Engineer: How does the starting design sit on its target, a DUF5405 family protein from Rahnella?

Target: MRIEIDNKWVITSDKFQFILQEKGIAKSGKNEGEEVLKNASFHSKMDSLLRSLIMKEVRDSDVTSLREMDAKIDRVCMEISKTFTHLTAEQLSAEDA

Starting binder: MKAMVIVFRILGTVAKAMRDMLKNAGAPKKDIRTLENMMREFENTLDRFEREVKRYPHEETDEMTRMMNRLFDLLLEMLKKMQQILN

Predicted structure:
């Protein structure tokens, strides 16, 4: 599974966890100029990953509106997390067919 | 309110990817069409919300609040539909 967000973030998974990485360009070395994935973070559930990504993206913005909408954001993240657990199980089964 | 635009872009992109995963897993074409229609309405509403935020960058207008509530409702409706498909 691989989800790209805004050509900046990549979400992947294995059977045990979700992985959030940032796209970057190698600045030096033999891979200079090539796309690399950096700053990996590991999450047992998708809702944790989404909350982390949101906070990373809004770091430079006024967060007052996030505080006001926190419960609604959390609910959407939790519903995504529930659905994603079932969805990845279905995708793995389909590939075995 | 700029933060909320970012939130909806992230959550919407994830929802779109989940729709595509359902399509690849063989979900019925009618159900995928329903999700596509919901996503189109979400994207149109988000475009309007972003324009309102850009026009009034330091305010929270009643129109912004209505559009935010609609955007949350659309995300939850799409997720409910996806959960029904996976049942």
């Amino acid at each position: 599974m691989r989800i790209e967000i805004d050509n900046k973030w990549v979400i992947t998974s294995d059977k045990f966890q979700f992985i959030l990485q940032e796209k970057g360009i190698a600045k030096s070395g033999k891979n200079e100029g090539e796309e690399v994935l950096k700053n990996a973070s590991f999450h047992s559930k998708m809702d944790s990953l989404l909350r982390s990504l949101i906070m990373k993206e809004v770091r430079d913005s006024d967060v007052t509106s996030l505080r006001e909408m926190d419960a609604k954001i959390d609910r959407v993240c939790m519903e995504i997390s529930k659905t994603f657990t079932h969805l990845t199980a279905e995708q793995l089964s389909a590939e075995d067919a | 309110m700029k933060a909320m635009v970012i939130v909806f872009r992230i959550l919407g992109t994830v929802a779109k990817a989940m729709r595509d995963m359902l399509k690849n897993a063989g979900a019925p074409k009618k159900d995928i069409r329903t999700l596509e229609n919901m996503m189109r309405e979400f994207e149109n509403t988000l475009d309007r919300f972003e324009r309102e935020v850009k026009r009034y960058p330091h305010e929270e207008t009643d129109e912004m609040t209505r559009m935010m509530n609609r955007l949350f409702d659309l995300l939850l409706e799409m997720l409910k539909k996806m959960q029904q498909i996976l049942n």

Analyst: All structures and binding effects here are model predictions, and experiments might show otherwise. The 87-residue minibinder rests its first and third helices against a largely hydrophobic surface. Helix 1 reaches target residues including Ile5, Ile54, Val58 and Phe84, while helix 3 follows the target from Met69 to Glu90.

Engineer: Is the M1S, M68Q variant a stronger binder?

Analyst: Yes, it is predicted to be stronger, and becomes the baseline. Binder residue 1 only grazes target Ser65 before and after, as residue 68 does target Met69. Polar side chains may suit these margins, but the contacts don't explain the gain.

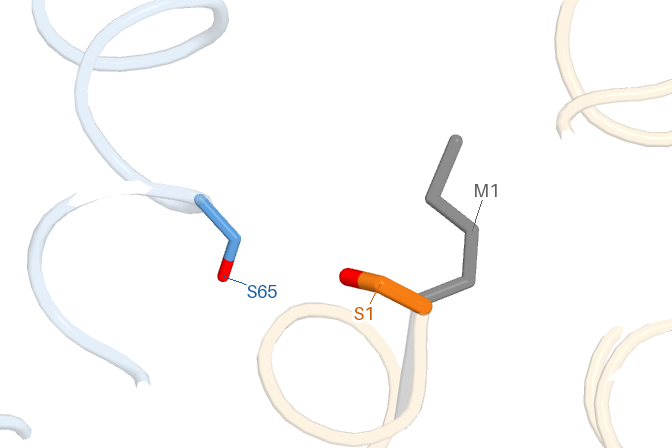
M1S beside target Ser65, with the old side chain gray, the new one orange and target residues blue. In every panel, a dashed line is a polar contact in that particular model; the text counts only contacts that most of the models share.

Engineer: How do you rate I10F with Q68R for affinity?

Analyst: Strongly negative, the prediction says. In helix 1, Ile10 nestles among target Ile5, Leu53, Ile54 and Glu57; phenylalanine loses Leu53 and Ile54. The ring may fit poorly, though Arg68, now against target Met69, could also contribute.

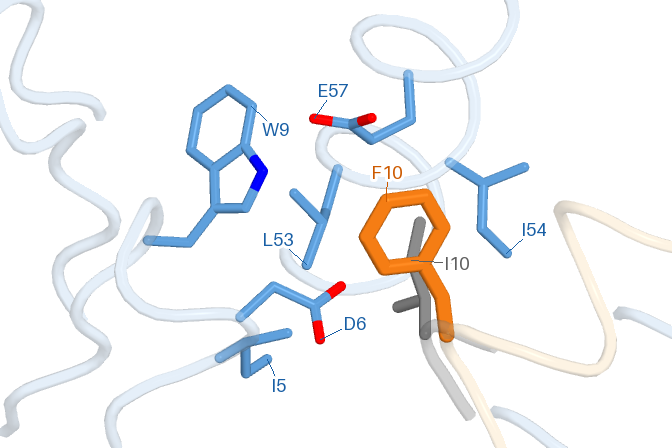
I10F with target Ile5, Leu53, Ile54 and Glu57.

Engineer: Should A3L with Q83L go into affinity maturation?

Analyst: No, predicted binding falls sharply. Leu3 adds target Asp62 to alanine's contacts with Val58 and Leu66, but binder Ile6 loses Val58, hinting at crowding. In helix 3, Leu83 cannot make glutamine's hydrogen bonds to target Glu79 and Thr83.

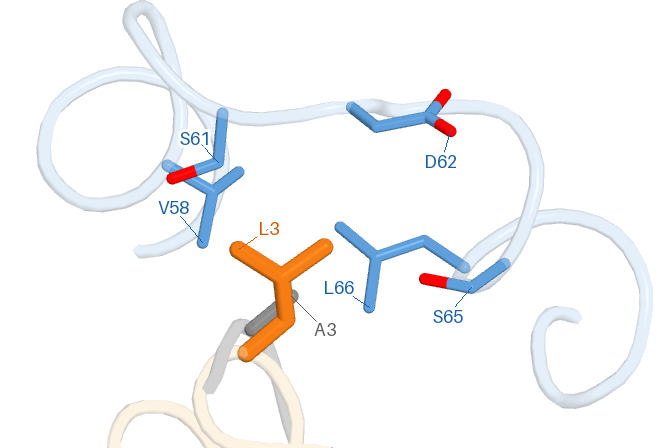
A3L with target Val58, Asp62 and Leu66.

Engineer: Would the binder do better or worse after T13K and L76V?

Analyst: Worse, as modelled. Lys13 keeps threonine's contact with target Ile5 and adds a salt bridge to Asp6, but binder Ile10 loses Ile5. Shortening binder Leu76 retains target Arg75 and gives up target Val76. Lost packing may outweigh the new charge pair.

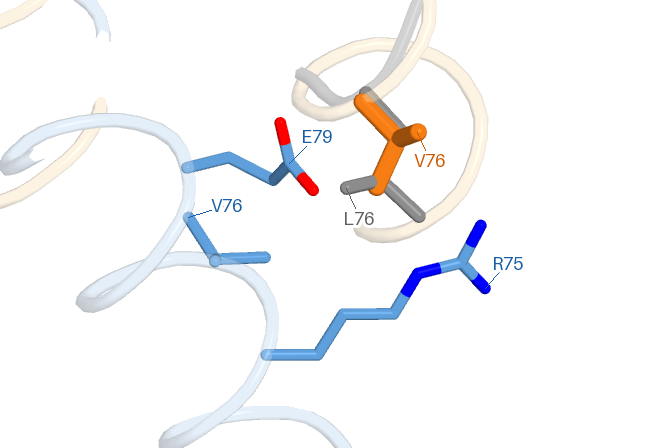
L76V with target Arg75, Val76 and Glu79.

Engineer: Do F72Y and L79E make a stronger binder?

Analyst: No, a far weaker one is expected. Binder Phe72 lies against target Met69, Lys72, Ile73 and Val76; tyrosine loses Met69 and Ile73. The new glutamate hydrogen-bonds to target Thr83, but brings negative charge beside target Glu79 and Ile80. Both replacements plausibly put polarity where it is unwelcome.

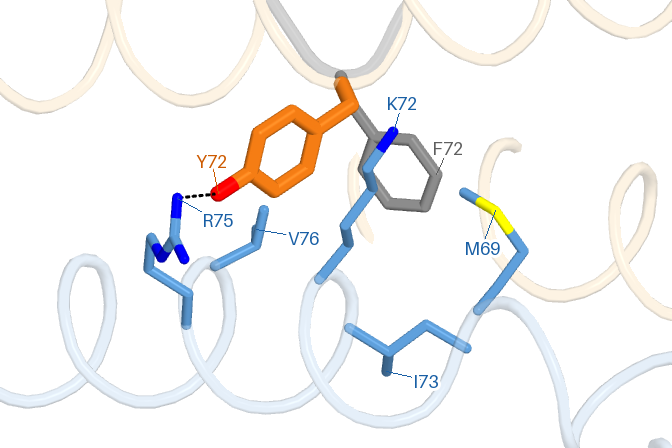
F72Y with target Met69, Lys72, Ile73 and Val76.

Engineer: Is L11M with F72H positive, negative or null?

Analyst: Very negative for predicted affinity. Met11 preserves leucine's contact with target Val76, whereas His72 keeps only target Lys72. A smaller, polar ring probably covers this hydrophobic patch poorly, though the methionine may matter too.

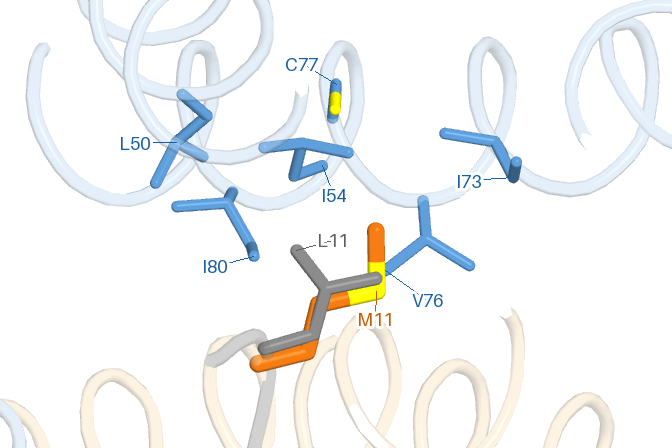
L11M with target Val76 and nearby Leu50, Ile73 and Ile80.

Engineer: Should F72V and N87D be carried forward?

Analyst: No, they are predicted to undermine binding. Binder Val72 reaches only target Lys72, although binder Phe8 and Leu11 pick up target Ile73. The terminal residue 87 has no lasting contact in either form. I infer that position 72 needs size as well as hydrophobicity.

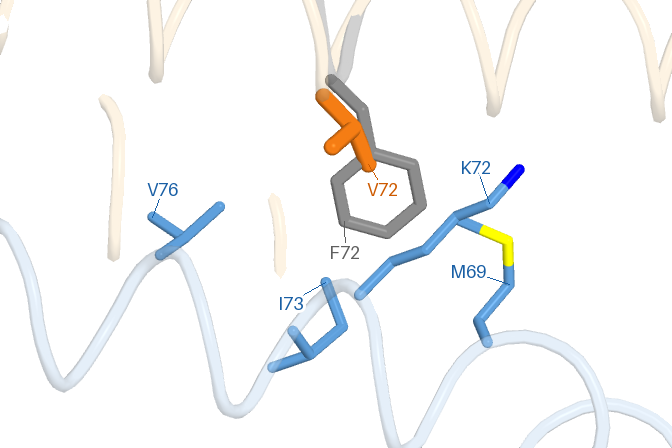
F72V with target Met69, Lys72, Ile73 and Val76.

Engineer: Is binding better or worse after M67L and N69D?

Analyst: Neither; it is expected to be similar, so the baseline stays. Binder residue 67 remains off the interface. Asp69 trades asparagine's hydrogen bond to target Lys72 for a salt bridge, so either polar partner seems acceptable.

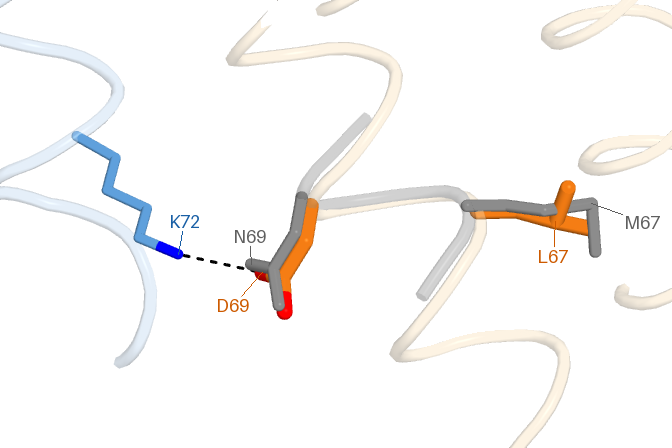
N69D and M67L, with target Lys72.

Engineer: Is the L76W, L79M variant stronger?

Analyst: No, it is modelled to bind about as well, and isn't kept. Trp76 retains target Arg75 and exchanges Val76 for Glu79. Met79 adds target Thr83 to leucine's contacts with Glu79 and Ile80. This stretch of helix 3 appears to accept other large hydrophobic residues.

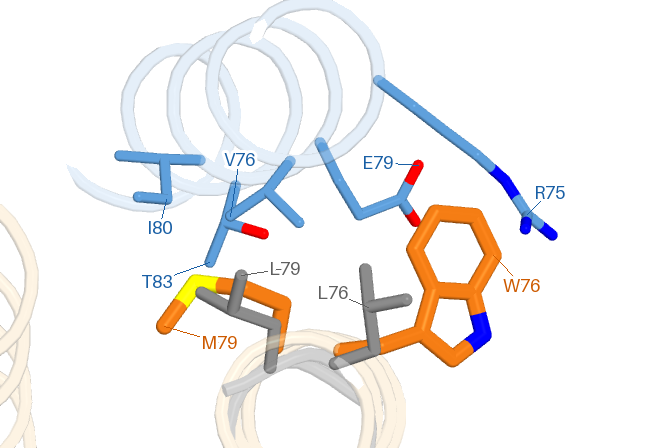
L79M and L76W with target Arg75, Val76, Glu79, Ile80 and Thr83.

Engineer: What rating does A3L with Q83H get?

Analyst: Strongly negative, by prediction. Leu3 keeps target Val58 but shifts from Leu66 toward Ser61 and Asp62. His83 loses the hydrogen bonds to target Glu79 and Thr83 and merely brushes His86. Both A3L designs also replace Gln83, so the effects cannot be separated.

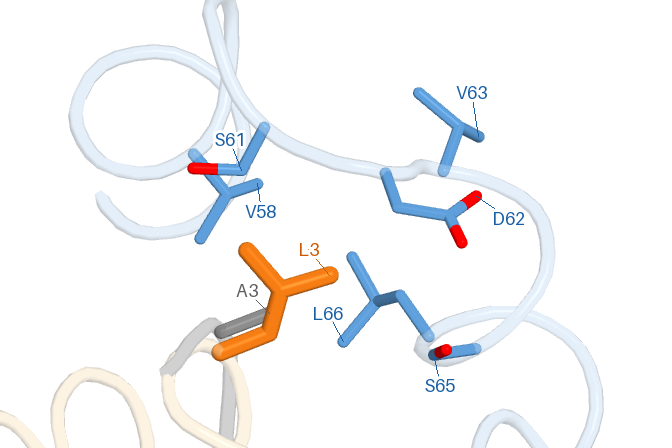
A3L with target Val58, Ser61, Asp62 and Leu66.

Engineer: Do R9N and M67L belong in the maturation round?

Analyst: Yes, they boost predicted binding, and both enter the baseline. Binder Arg9 has no stable partner, while asparagine hydrogen-bonds to target Asp6. Residue 67 still makes no lasting contact. The bond is a plausible explanation, but R9N is never tried alone.

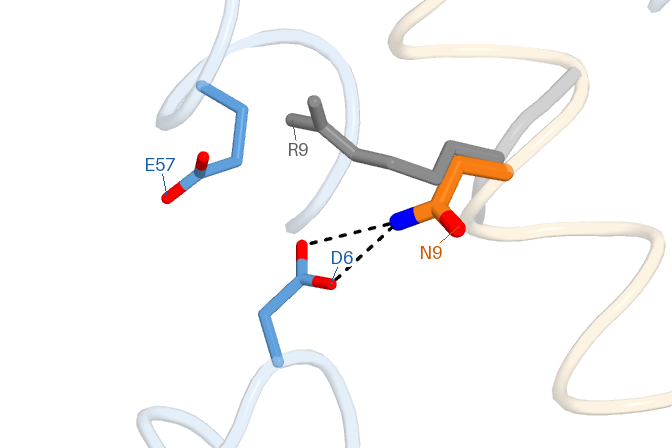
R9N with target Asp6 and Glu57.

Engineer: Better or worse after F49L and M82G?

Analyst: Better, as computed, and this becomes the baseline. Residue 49, in helix 2, stays clear of the target. Gly82 drops methionine's faint contact with target Thr83, while binder Met18 loses target Ile80 and Gln83 loses its packing against Thr83. The contacts leave this improvement unexplained.

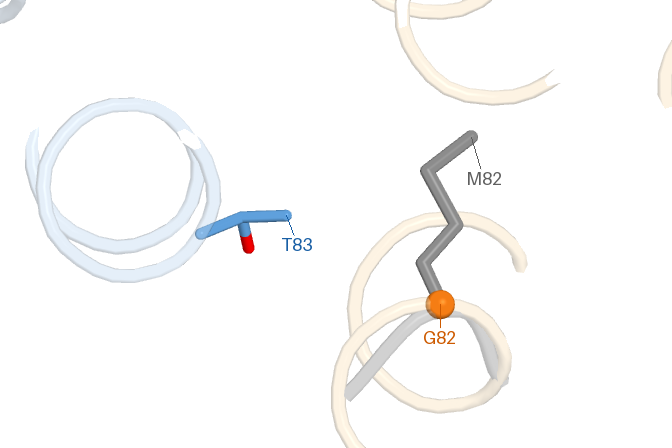
M82G near target Thr83.

Engineer: Does L11T with L75S bind more strongly?

Analyst: No, it is predicted to be much weaker. Binder Leu11 now spans target Val76 and Ile80, while threonine scarcely reaches Val76. Ser75 still meets Val76, but offers less nonpolar surface than leucine. Both likely weaken the hydrophobic center, and binder Asn9 also loses its hydrogen bond.

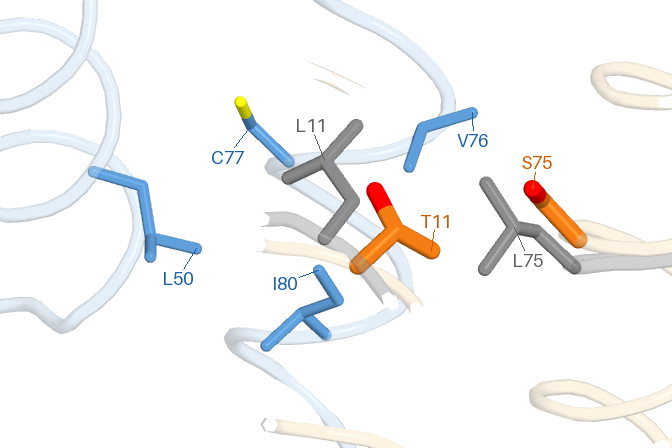
L11T and L75S with target Leu50, Val76 and Ile80.

Engineer: How would you rate A3M with I10M?

Analyst: Heavily negative for computed affinity. Binder Ala3 now meets target Val58, Asp62 and Leu66; methionine keeps only Val58. Met10 retains isoleucine's partners, yet binder Asn9 loses target Asp6 and Leu11 loses target Ile80. The longer side chains may unseat helix 1.

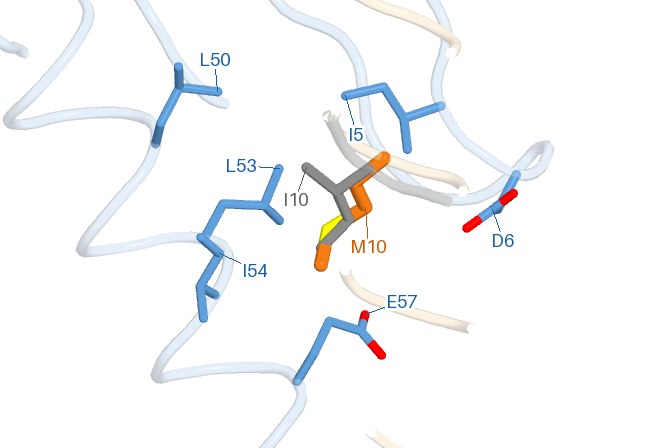
I10M with target Ile5, Leu53, Ile54 and Glu57.

Engineer: Should M4L with E50K advance?

Analyst: They are optional, with predicted binding about unchanged, and the baseline stays. Leu4 keeps target Met69 and swaps Ile73 for Leu66, apparently a fair hydrophobic trade. Binder residue 50, in helix 2, has no persistent target contact with either charge.

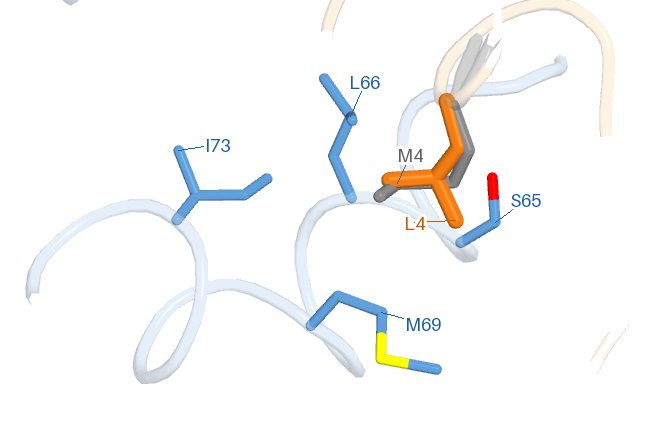
M4L with target Leu66, Met69 and Ile73.

Engineer: Would V14Y and N87L leave binding better or worse?

Analyst: Far worse, the model suggests. Binder Val14 touches target Ile80 and Phe84, and tyrosine additionally reaches Ile3, Met46 and Leu50. Leu87 loses asparagine's slight contact with target His86. The added contacts may reflect crowding or a buried hydroxyl, though neither replacement is isolated.

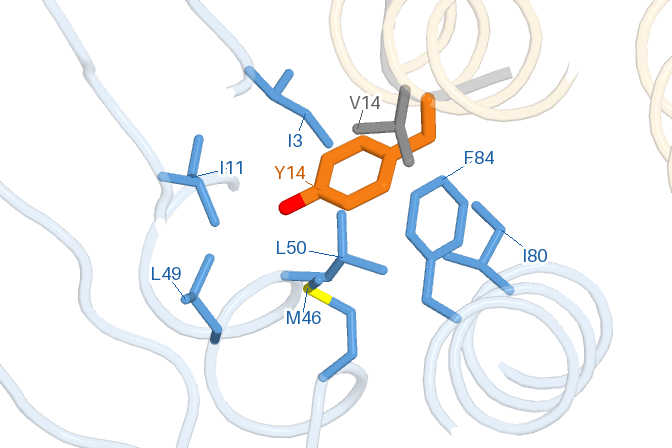
V14Y with target Ile3, Met46, Leu50, Ile80 and Phe84.

Engineer: Which design comes out best?

Analyst: The one carrying M1S, R9N, F49L, M67L, M68Q and M82G. It is predicted to bind far better than the start, with a confidently modelled interface in which Ser1 hydrogen-bonds to target Ser65.

Final binder: SKAMVIVFNILGTVAKAMRDMLKNAGAPKKDIRTLENMMREFENTLDRLEREVKRYPHEETDEMTRLQNRLFDLLLEMLKKGQQILN

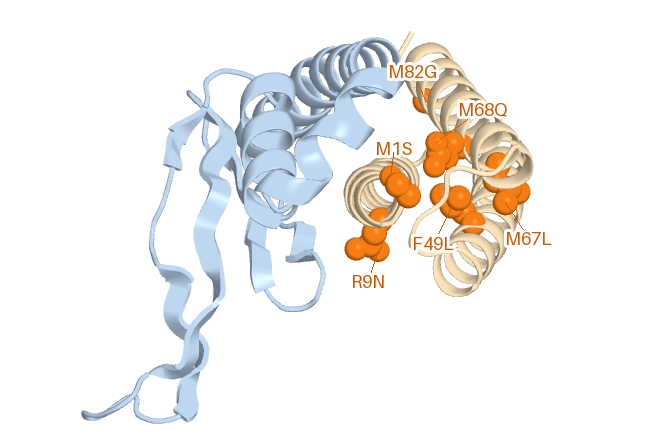
The final complex, with the target pale blue, the binder pale orange and side chains that differ from the start as orange spheres.

Engineer: What does this target want from a binder?

Analyst: Allowing for the paired replacements, the predictions favor a snug hydrophobic face. On helix 1, that means small Ala3 by target Val58, branched Ile10 against Leu53 and Ile54, Leu11 over Val76 and Ile80, and compact Val14 against Ile80 and Phe84. Binder Met18 and Met21 also cover target Phe84 and Leu87, though neither is varied.

On helix 3, they favor Phe72 across target Met69, Ile73 and Val76, with sizeable hydrophobic residues at binder positions 75, 76 and 79. Positions 4, 76 and 79 allow some latitude. Around the edge, they favor polar partners: Asn9 for target Asp6, asparagine or aspartate at 69 for target Lys72, and Gln83 for target Glu79 and Thr83.

They argue against enlarging binder positions 3 and 14, reshaping Ile10, removing Gln83's hydrogen bonds, or putting smaller or polar side chains in the hydrophobic center. Extra contacts or a new salt bridge do not by themselves ensure better predicted binding.